The starting design was a 68-residue helical minibinder, and modelling gave it no settled position on its target, nucleoside diphosphate kinase.

Target sequence: MERTFLAIKPDGVQRGLVGEIIRRFETKGFTLVGLKFLQVSKELAEQHYGVHRERPFFPSLVEFITSGPVVAMVWEGDGVIASARKIIGATNPLTAEPGTIRGDFGINIGRNLIHGSDAPETAQKEVSLWFTDAELVNWQPHLTPWLHE

Starting binder sequence: GEEELEEQYEIIVEKFDEMYEKLVKPGKMDPETFLELFKEFEGKYEKMVENGNYSPEELVQVYEDIFN

Folding the sequences together gives this model.
Amino acid sequence: MERTFLAIKPDGVQRGLVGEIIRRFETKGFTLVGLKFLQVSKELAEQHYGVHRERPFFPSLVEFITSGPVVAMVWEGDGVIASARKIIGATNPLTAEPGTIRGDFGINIGRNLIHGSDAPETAQKEVSLWFTDAELVNWQPHLTPWLHE
Amino acid sequence: GEEELEEQYEIIVEKFDEMYEKLVKPGKMDPETFLELFKEFEGKYEKMVENGNYSPEELVQVYEDIFN
């Protein structure tokens, strides 16, 4: 079953949106398999943004994600990578559709609350980077027969 | 055509450079949001080229749509 990495960014945490964001993925029917509240280390931030190491904005990326605590999550389900990005909404919160996280709660293009993996390869890499195998939980909700056929 | 599209692409890249300097560096825009916007633009530009669409006017519209 497909997995995706999601991170509630420091602005989303400061806005008090952690519970609401989790609710949206849970009520959609995706399975929570990893969840951490953490202060991101410089080492982890540099690995996460490593493909941008030569970009002039790389130090800013590292500084931002380490500026406050984040909530890191792994969710599982068929098509979860693309579905999560639809739930999150467009990058600019002012044009994101009502019903999406960014459309309902974001009001500034510079503060868009949450990150979601953009592709299967990226998702696999981000899950492995942010979570050890021991931090991921293999379980099956009793609702699975009512969600899938 | 192709040459005019490439010229328009470079103009828009300069606008992203200004956005970095004016919004990201002073902390008015989180740098991950900036990165996400730039990647969206690059992806749509690449798709235009793959499809043989060389309209500079459509590239401007792509850029404007990212913010609207």
């Amino acid at each position: 079953m497909e997995r995706t990495f999601l991170a509630i960014k420091p602005d989303g945490v400061q806005r008090g949106l952690v519970g609401e964001i989790i609710r949206r993925f849970e009520t959609k029917g995706f399975t929570l398999v990893g969840l951490k509240f953490l202060q991101v280390s410089k080492e982890l931030a540099e690995q996460h943004y490593g493909v941008h190491r030569e970009r002039p904005f790389f130090p800013s990326l590292v500084e931002f994600i380490t500026s406050g605590p984040v909530v890191a999550m792994v969710w599982e389900g068929d098509g979860v990578i693309a579905s999560a990005r639809k739930i999150i909404g467009a990058t600019n919160p002012l044009t994101a559709e009502p019903g999406t996280i960014r459309g309902d709660f974001g009001i500034n293009i510079g503060r868009n609350l949450i990150h979601g993996s953009d592709a299967p390869e990226t998702a696999q890499k981000e899950v492995s980077l942010w979570f050890t195998d021991a931090e991921l939980v293999n379980w099956q909700p009793h609702l699975t027969p009512w969600l899938h056929e | 055509g192709e040459e005019e599209l490439e010229e328009q692409y470079e103009i828009i890249v300069e606008k992203f450079d200004e956005m970095y300097e004016k919004l990201v560096k002073p902390g008015k825009m989180d740098p991950e949001t900036f990165l996400e916007l730039f990647k969206e633009f690059e992806g749509k530009y690449e798709k235009m080229v793959e499809n043989g669409n060389y309209s500079p006017e459509e590239l401007v519209q792509v850029y404007e749509d990212i913010f609207n």

All structures and effects described here were computed, and none was confirmed by experiment. Each round was compared with the baseline, meaning the best design up to that point.

Round 1 tried Y20->F in the binder's first helix, and predicted binding was essentially unchanged. F20 lay against target P56, F57 and S60, but the start offered no reliable contacts for comparison. Y20 stayed.

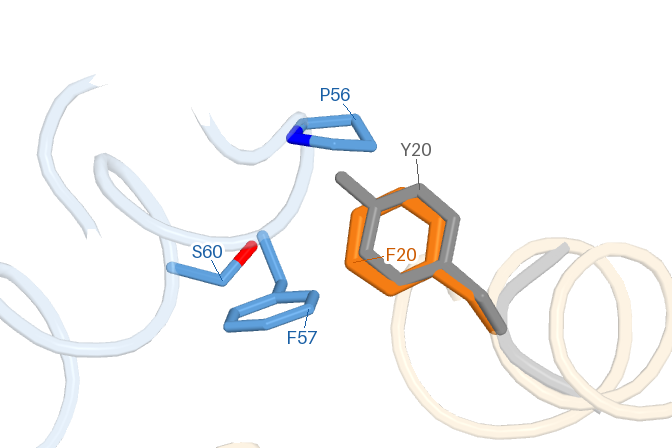
Y20->F beside target P56, F57 and S60, with the old side chain gray, the new one orange and target residues blue. Here and below, any dashes link polar atoms that lie close in one sampled model; the text follows the consensus of the predictions, so the two can differ.

Round 2 combined D30->N in a loop with L37->F in the second helix, and predicted affinity rose. N30 hydrogen-bonded to target D11, rested on F64 and R111, and made a backbone hydrogen bond with G110. F37 lay against target T91, N92 and I109. Removing a negative charge beside target D11 and adding a broad ring could each have helped. Both replacements entered the baseline.

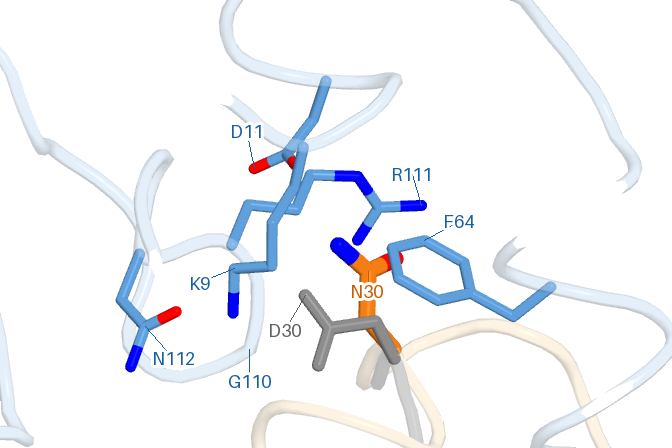
D30->N with target D11, F64, G110 and R111.

In round 3, the loop replacement G27->W had a neutral predicted effect. The backbone hydrogen bond to target R111 persisted, and the new ring reached target E63, F64 and S67. The added contact brought no evident advantage, so G27 remained.

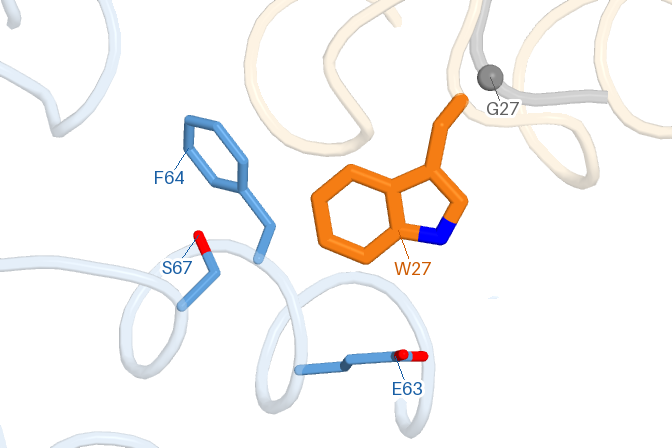
G27->W with target E63, F64 and S67.

Round 4 put K39->P in the second helix and was predicted to destabilize the complex severely. K39 had touched target H52 and formed a salt bridge with D118, whereas the variant could not be placed reliably. Proline lacks the backbone hydrogen that helices depend on and probably distorted this one. It was discarded.

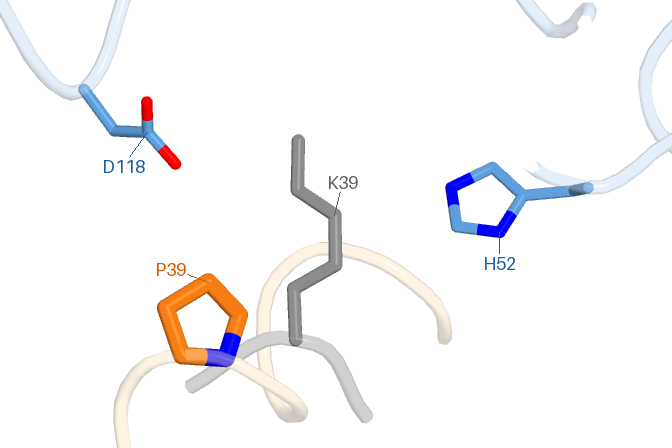
K39->P with target H52 and D118.

Round 5 paired D17->Y in the first helix with K39->E, which together were predicted to boost binding. D17 had made no lasting contact, while Y17 hydrogen-bonded to target R55 and leaned on P56 and F57. E39 gave up the salt bridge to target D118 but stayed against H52 and gained a hydrogen bond to it. Both were carried forward, their separate contributions unknown.

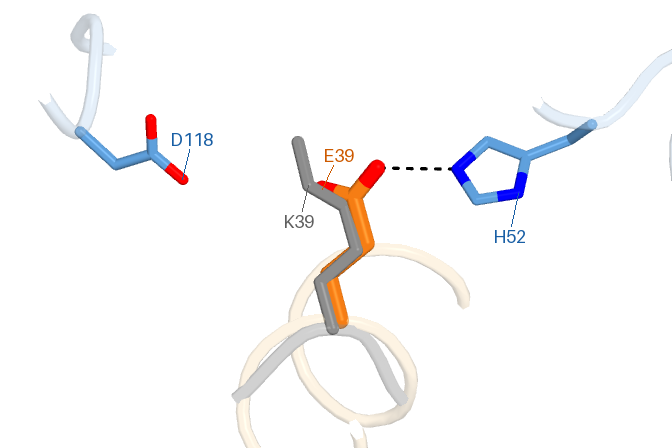
K39->E with target H52 and D118.

Round 6 tried F37->Y with E39->T, and predicted affinity held level. Y37 kept the ring's contacts with target T91, N92 and I109 and added a hydrogen bond to the I109 backbone, while T39 only grazed target H52. A gain may have offset a loss, or neither mattered much. The baseline stood.

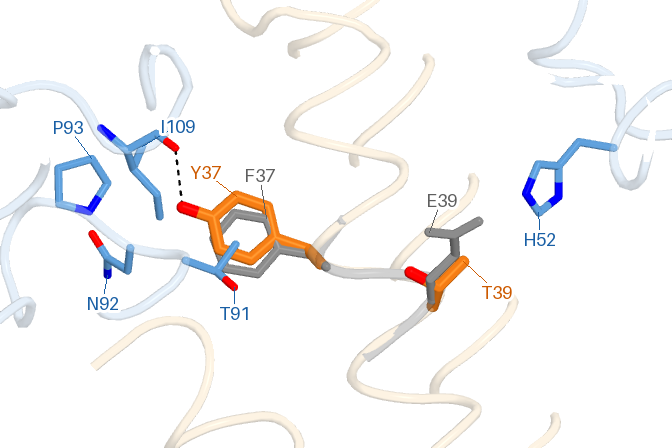
F37->Y and E39->T with target H52, T91, N92 and I109.

Y9->F, in round 7, made no appreciable difference to predicted binding. This first-helix tyrosine had merely brushed target R55, and phenylalanine found no steady partner, suggesting a peripheral position. Y9 was retained.

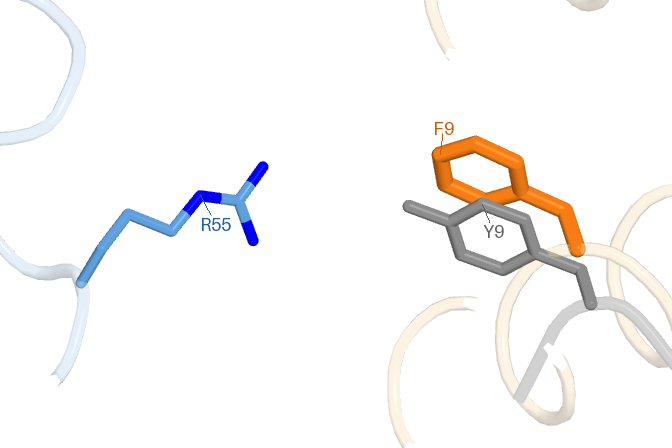
Y9->F with target R55.

Round 8 introduced P31->N, and predicted affinity fell sharply. At the start of the second helix, P31 had nestled against target S60, L61 and F64; with asparagine, no dependable binding arrangement emerged. Proline stayed, its rigid, nonpolar ring probably suiting both the helix start and this largely hydrophobic patch.

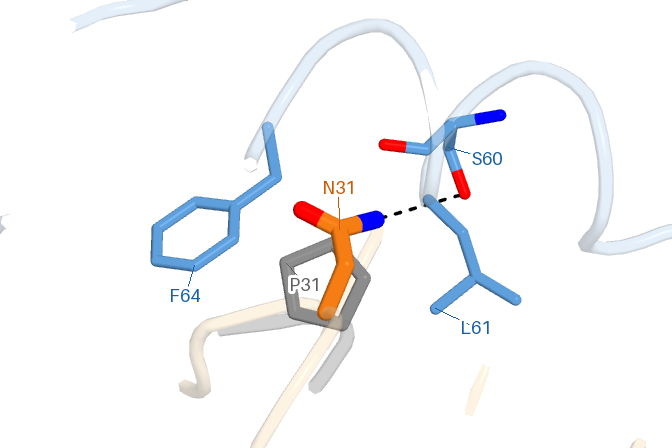
P31->N with target S60, L61 and F64.

For L35->I in round 9, the predicted effect was negative. From the second helix, L35 had contacted target Y49, H52, F57 and L61, and isoleucine lost Y49. Branching nearer the backbone may have spoiled that reach, and leucine was kept.

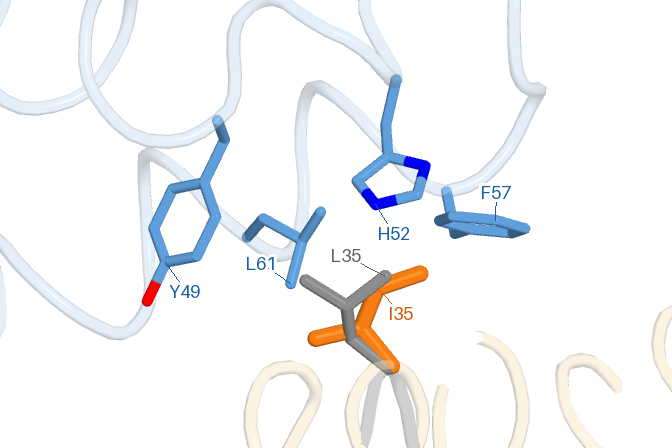
L35->I with target Y49, H52, F57 and L61.

Round 10 made E36->D in the same helix and was predicted to stabilize the complex greatly. Aspartate preserved the salt bridges to target K9 and R102 and the hydrogen bond to N112, while letting go of T91. Elsewhere, binder E32 gained a backbone hydrogen bond to target K9 and binder F38 met target H52, although binder L35 left target F57. The shorter acid may have let the helix seat better. D36 joined the baseline.

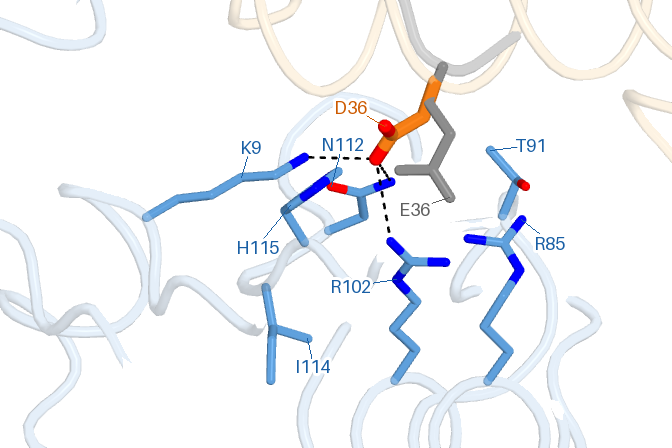
E36->D with target K9, T91, R102 and N112.

Round 11 tested the reversal F37->L, which was predicted to diminish binding substantially. Leucine still touched target T91 and I109 but missed N92, and binder E32 lost its backbone hydrogen bond to target K9. This isolated one replacement from round 2 and suggested that, in this baseline, the ring's breadth mattered. F37 stayed.

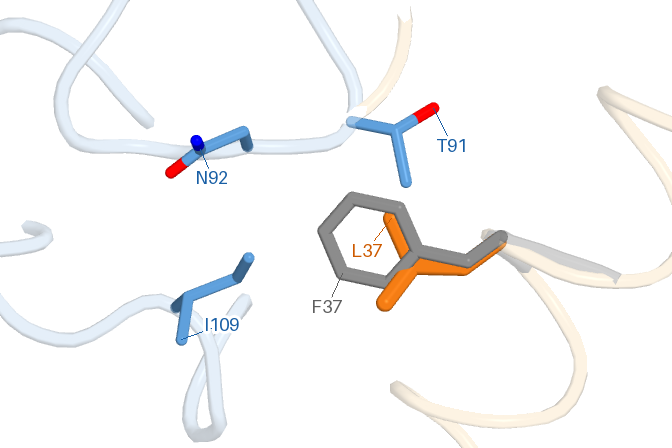
F37->L with target T91, N92 and I109.

Round 12 brought E2->R and I11->K to the first helix, leaving predicted affinity about the same. Neither position engaged the target consistently before or after, and neither replacement was adopted.

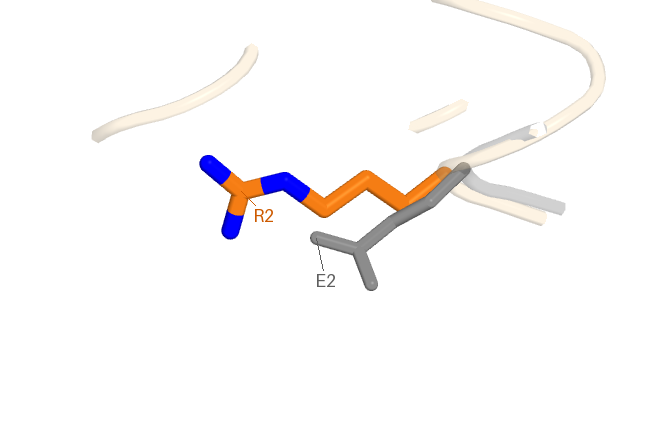
E2->R, with no target residue near enough to draw.

In round 13, L35->I came with N68->D at the binder's C-terminus, and predicted affinity fell. I35 again lost target Y49, though it picked up F57. D68 made a backbone hydrogen bond to target T95, which N68 had only skimmed. Given round 9, isoleucine was the likelier cause, and both were dropped.

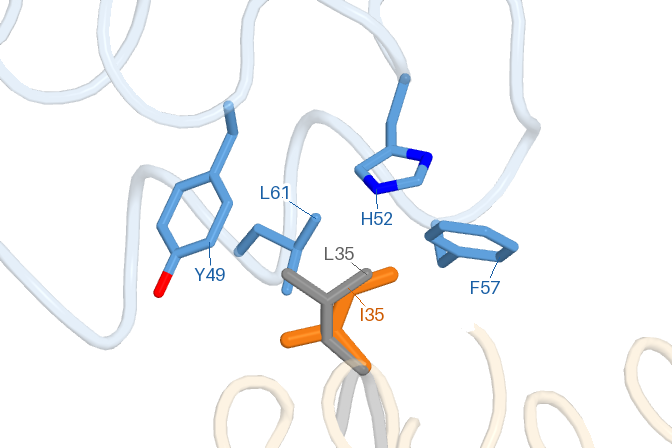
L35->I among target Y49, H52, F57 and L61.

Round 14 tried F37->R, with a strongly negative predicted effect. Arginine made only glancing contact with target T91, N92 and I109, and binder M29 came away from target I109 and G110. A flexible, charged chain apparently could not stand in for the flat ring, so the baseline held.

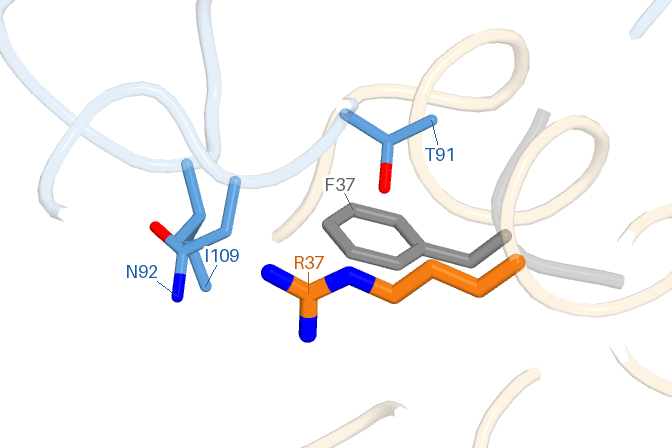
F37->R with target T91, N92 and I109.

Round 15 combined E32->R and E39->A in the second helix and was predicted to destabilize the complex markedly. E32 had formed a salt bridge with target K9, hydrogen-bonded to Y49 and touched F64, while binder E39 had hydrogen-bonded to target H52. The variant had no well-defined placement and was rejected. Repulsion between arginine and target K9 was plausible, but alanine may have contributed too.

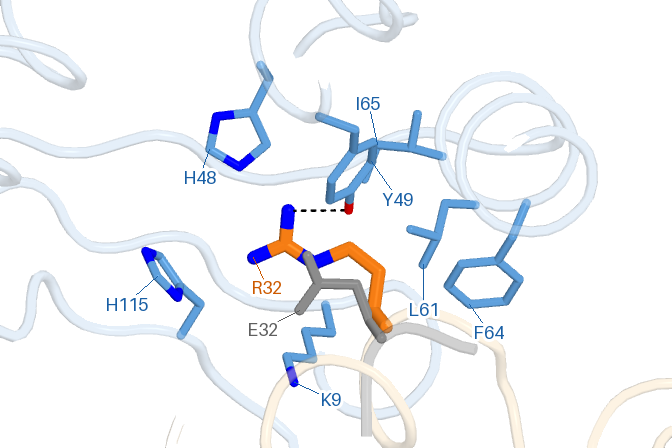
E32->R with target K9, Y49 and F64.

With F37->M and E42->R in round 16, predicted affinity fell steeply. Methionine, like leucine, reached target T91 and I109 but not N92. Farther along the second helix, R42 put a positive charge beside target R55, where binder E42 had made a salt bridge. Either change could have hurt, and neither was kept.

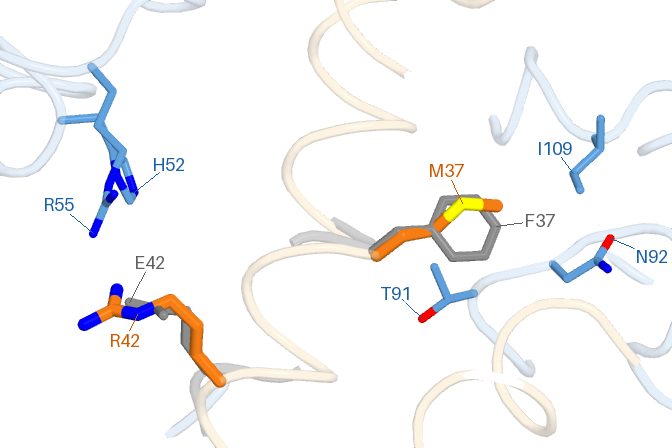
F37->M and E42->R with target R55, T91, N92 and I109.

Round 17 joined Y20->F to D36->Q, a pair predicted to diminish binding. F20 kept its packing but lost hydrogen bonds to target S60 and the P56 backbone. Q36 hydrogen-bonded to target R102, N112 and the I114 backbone, but the salt bridges to K9 and R102 were gone. The missing charge seemed the likelier cause, although Y20->F had been neutral only in a design without a settled position. Both were set aside.

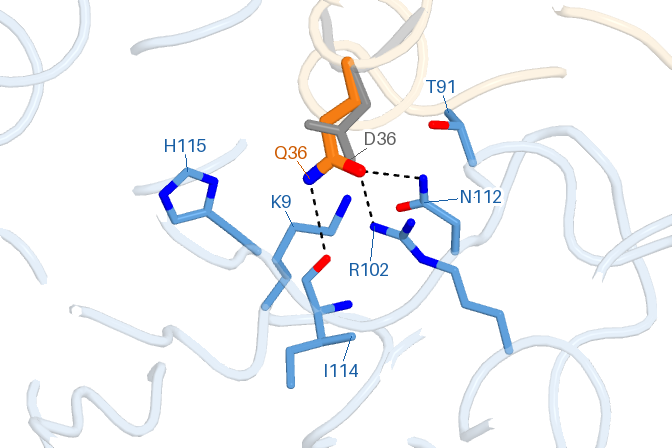
D36->Q with target K9, R102, N112 and I114.

Round 18 tested E32->Y, and the predicted effect was heavily negative. Tyrosine reached target P10, I65 and V70 but gave up the salt bridge to K9, the hydrogen bond to Y49 and the contact with F64. Extra bulk seemed a poor substitute for a well-placed acid, and E32 remained.

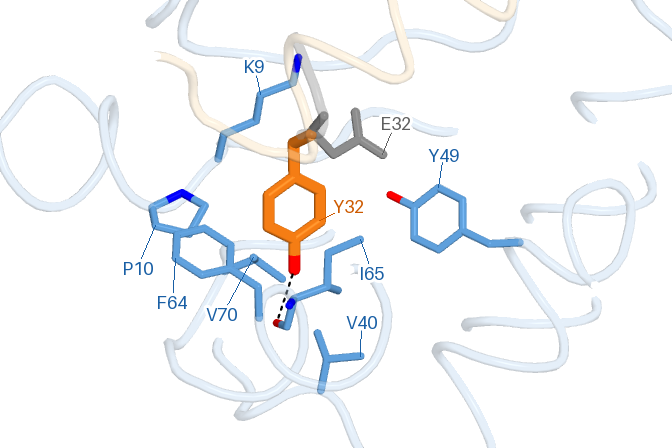
E32->Y with target K9, P10, Y49, F64, I65 and V70.

The best design was therefore the baseline from round 10, carrying D17->Y, D30->N, E36->D, L37->F and K39->E. Its interface was modelled with confidence, and its predicted binding was far better than that of the start.

Final binder sequence: GEEELEEQYEIIVEKFYEMYEKLVKPGKMNPETFLDFFEEFEGKYEKMVENGNYSPEELVQVYEDIFN

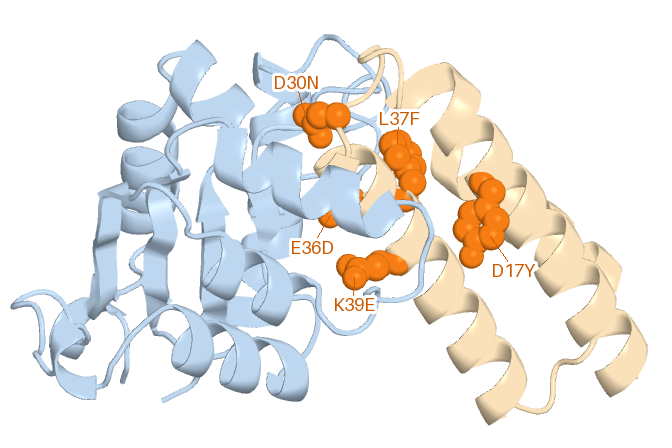
The final complex, with the target pale blue, the binder pale orange and the side chains that differ from the start as orange spheres.

Overall, the predictions favored a binder whose second helix carried the interface and presented acids to the target's basic residues. Binder E32 paired with target K9, binder D36 with target K9 and R102, and binder E42 with target R55. Length mattered as well, since aspartate was much preferred to glutamate at position 36.

For packing, they favored proline at 31 against target L61 and F64, leucine at 35 reaching target Y49, and an aromatic ring at 37 spanning target T91, N92 and I109. Tyrosines at 17 and 20 covered target P56 and F57, a neutral amide at 30 met target D11, and glutamate at 39 met target H52, though the individual value of these was not established.

The predictions argued against proline within the second helix, positive charges facing target K9 or R55, uncharged replacements for the acids at 32 and 36, isoleucine at 35, and loss of the ring at 31 or 37. The replacements tried at binder positions 2, 9, 11 and 27 offered no predicted gain.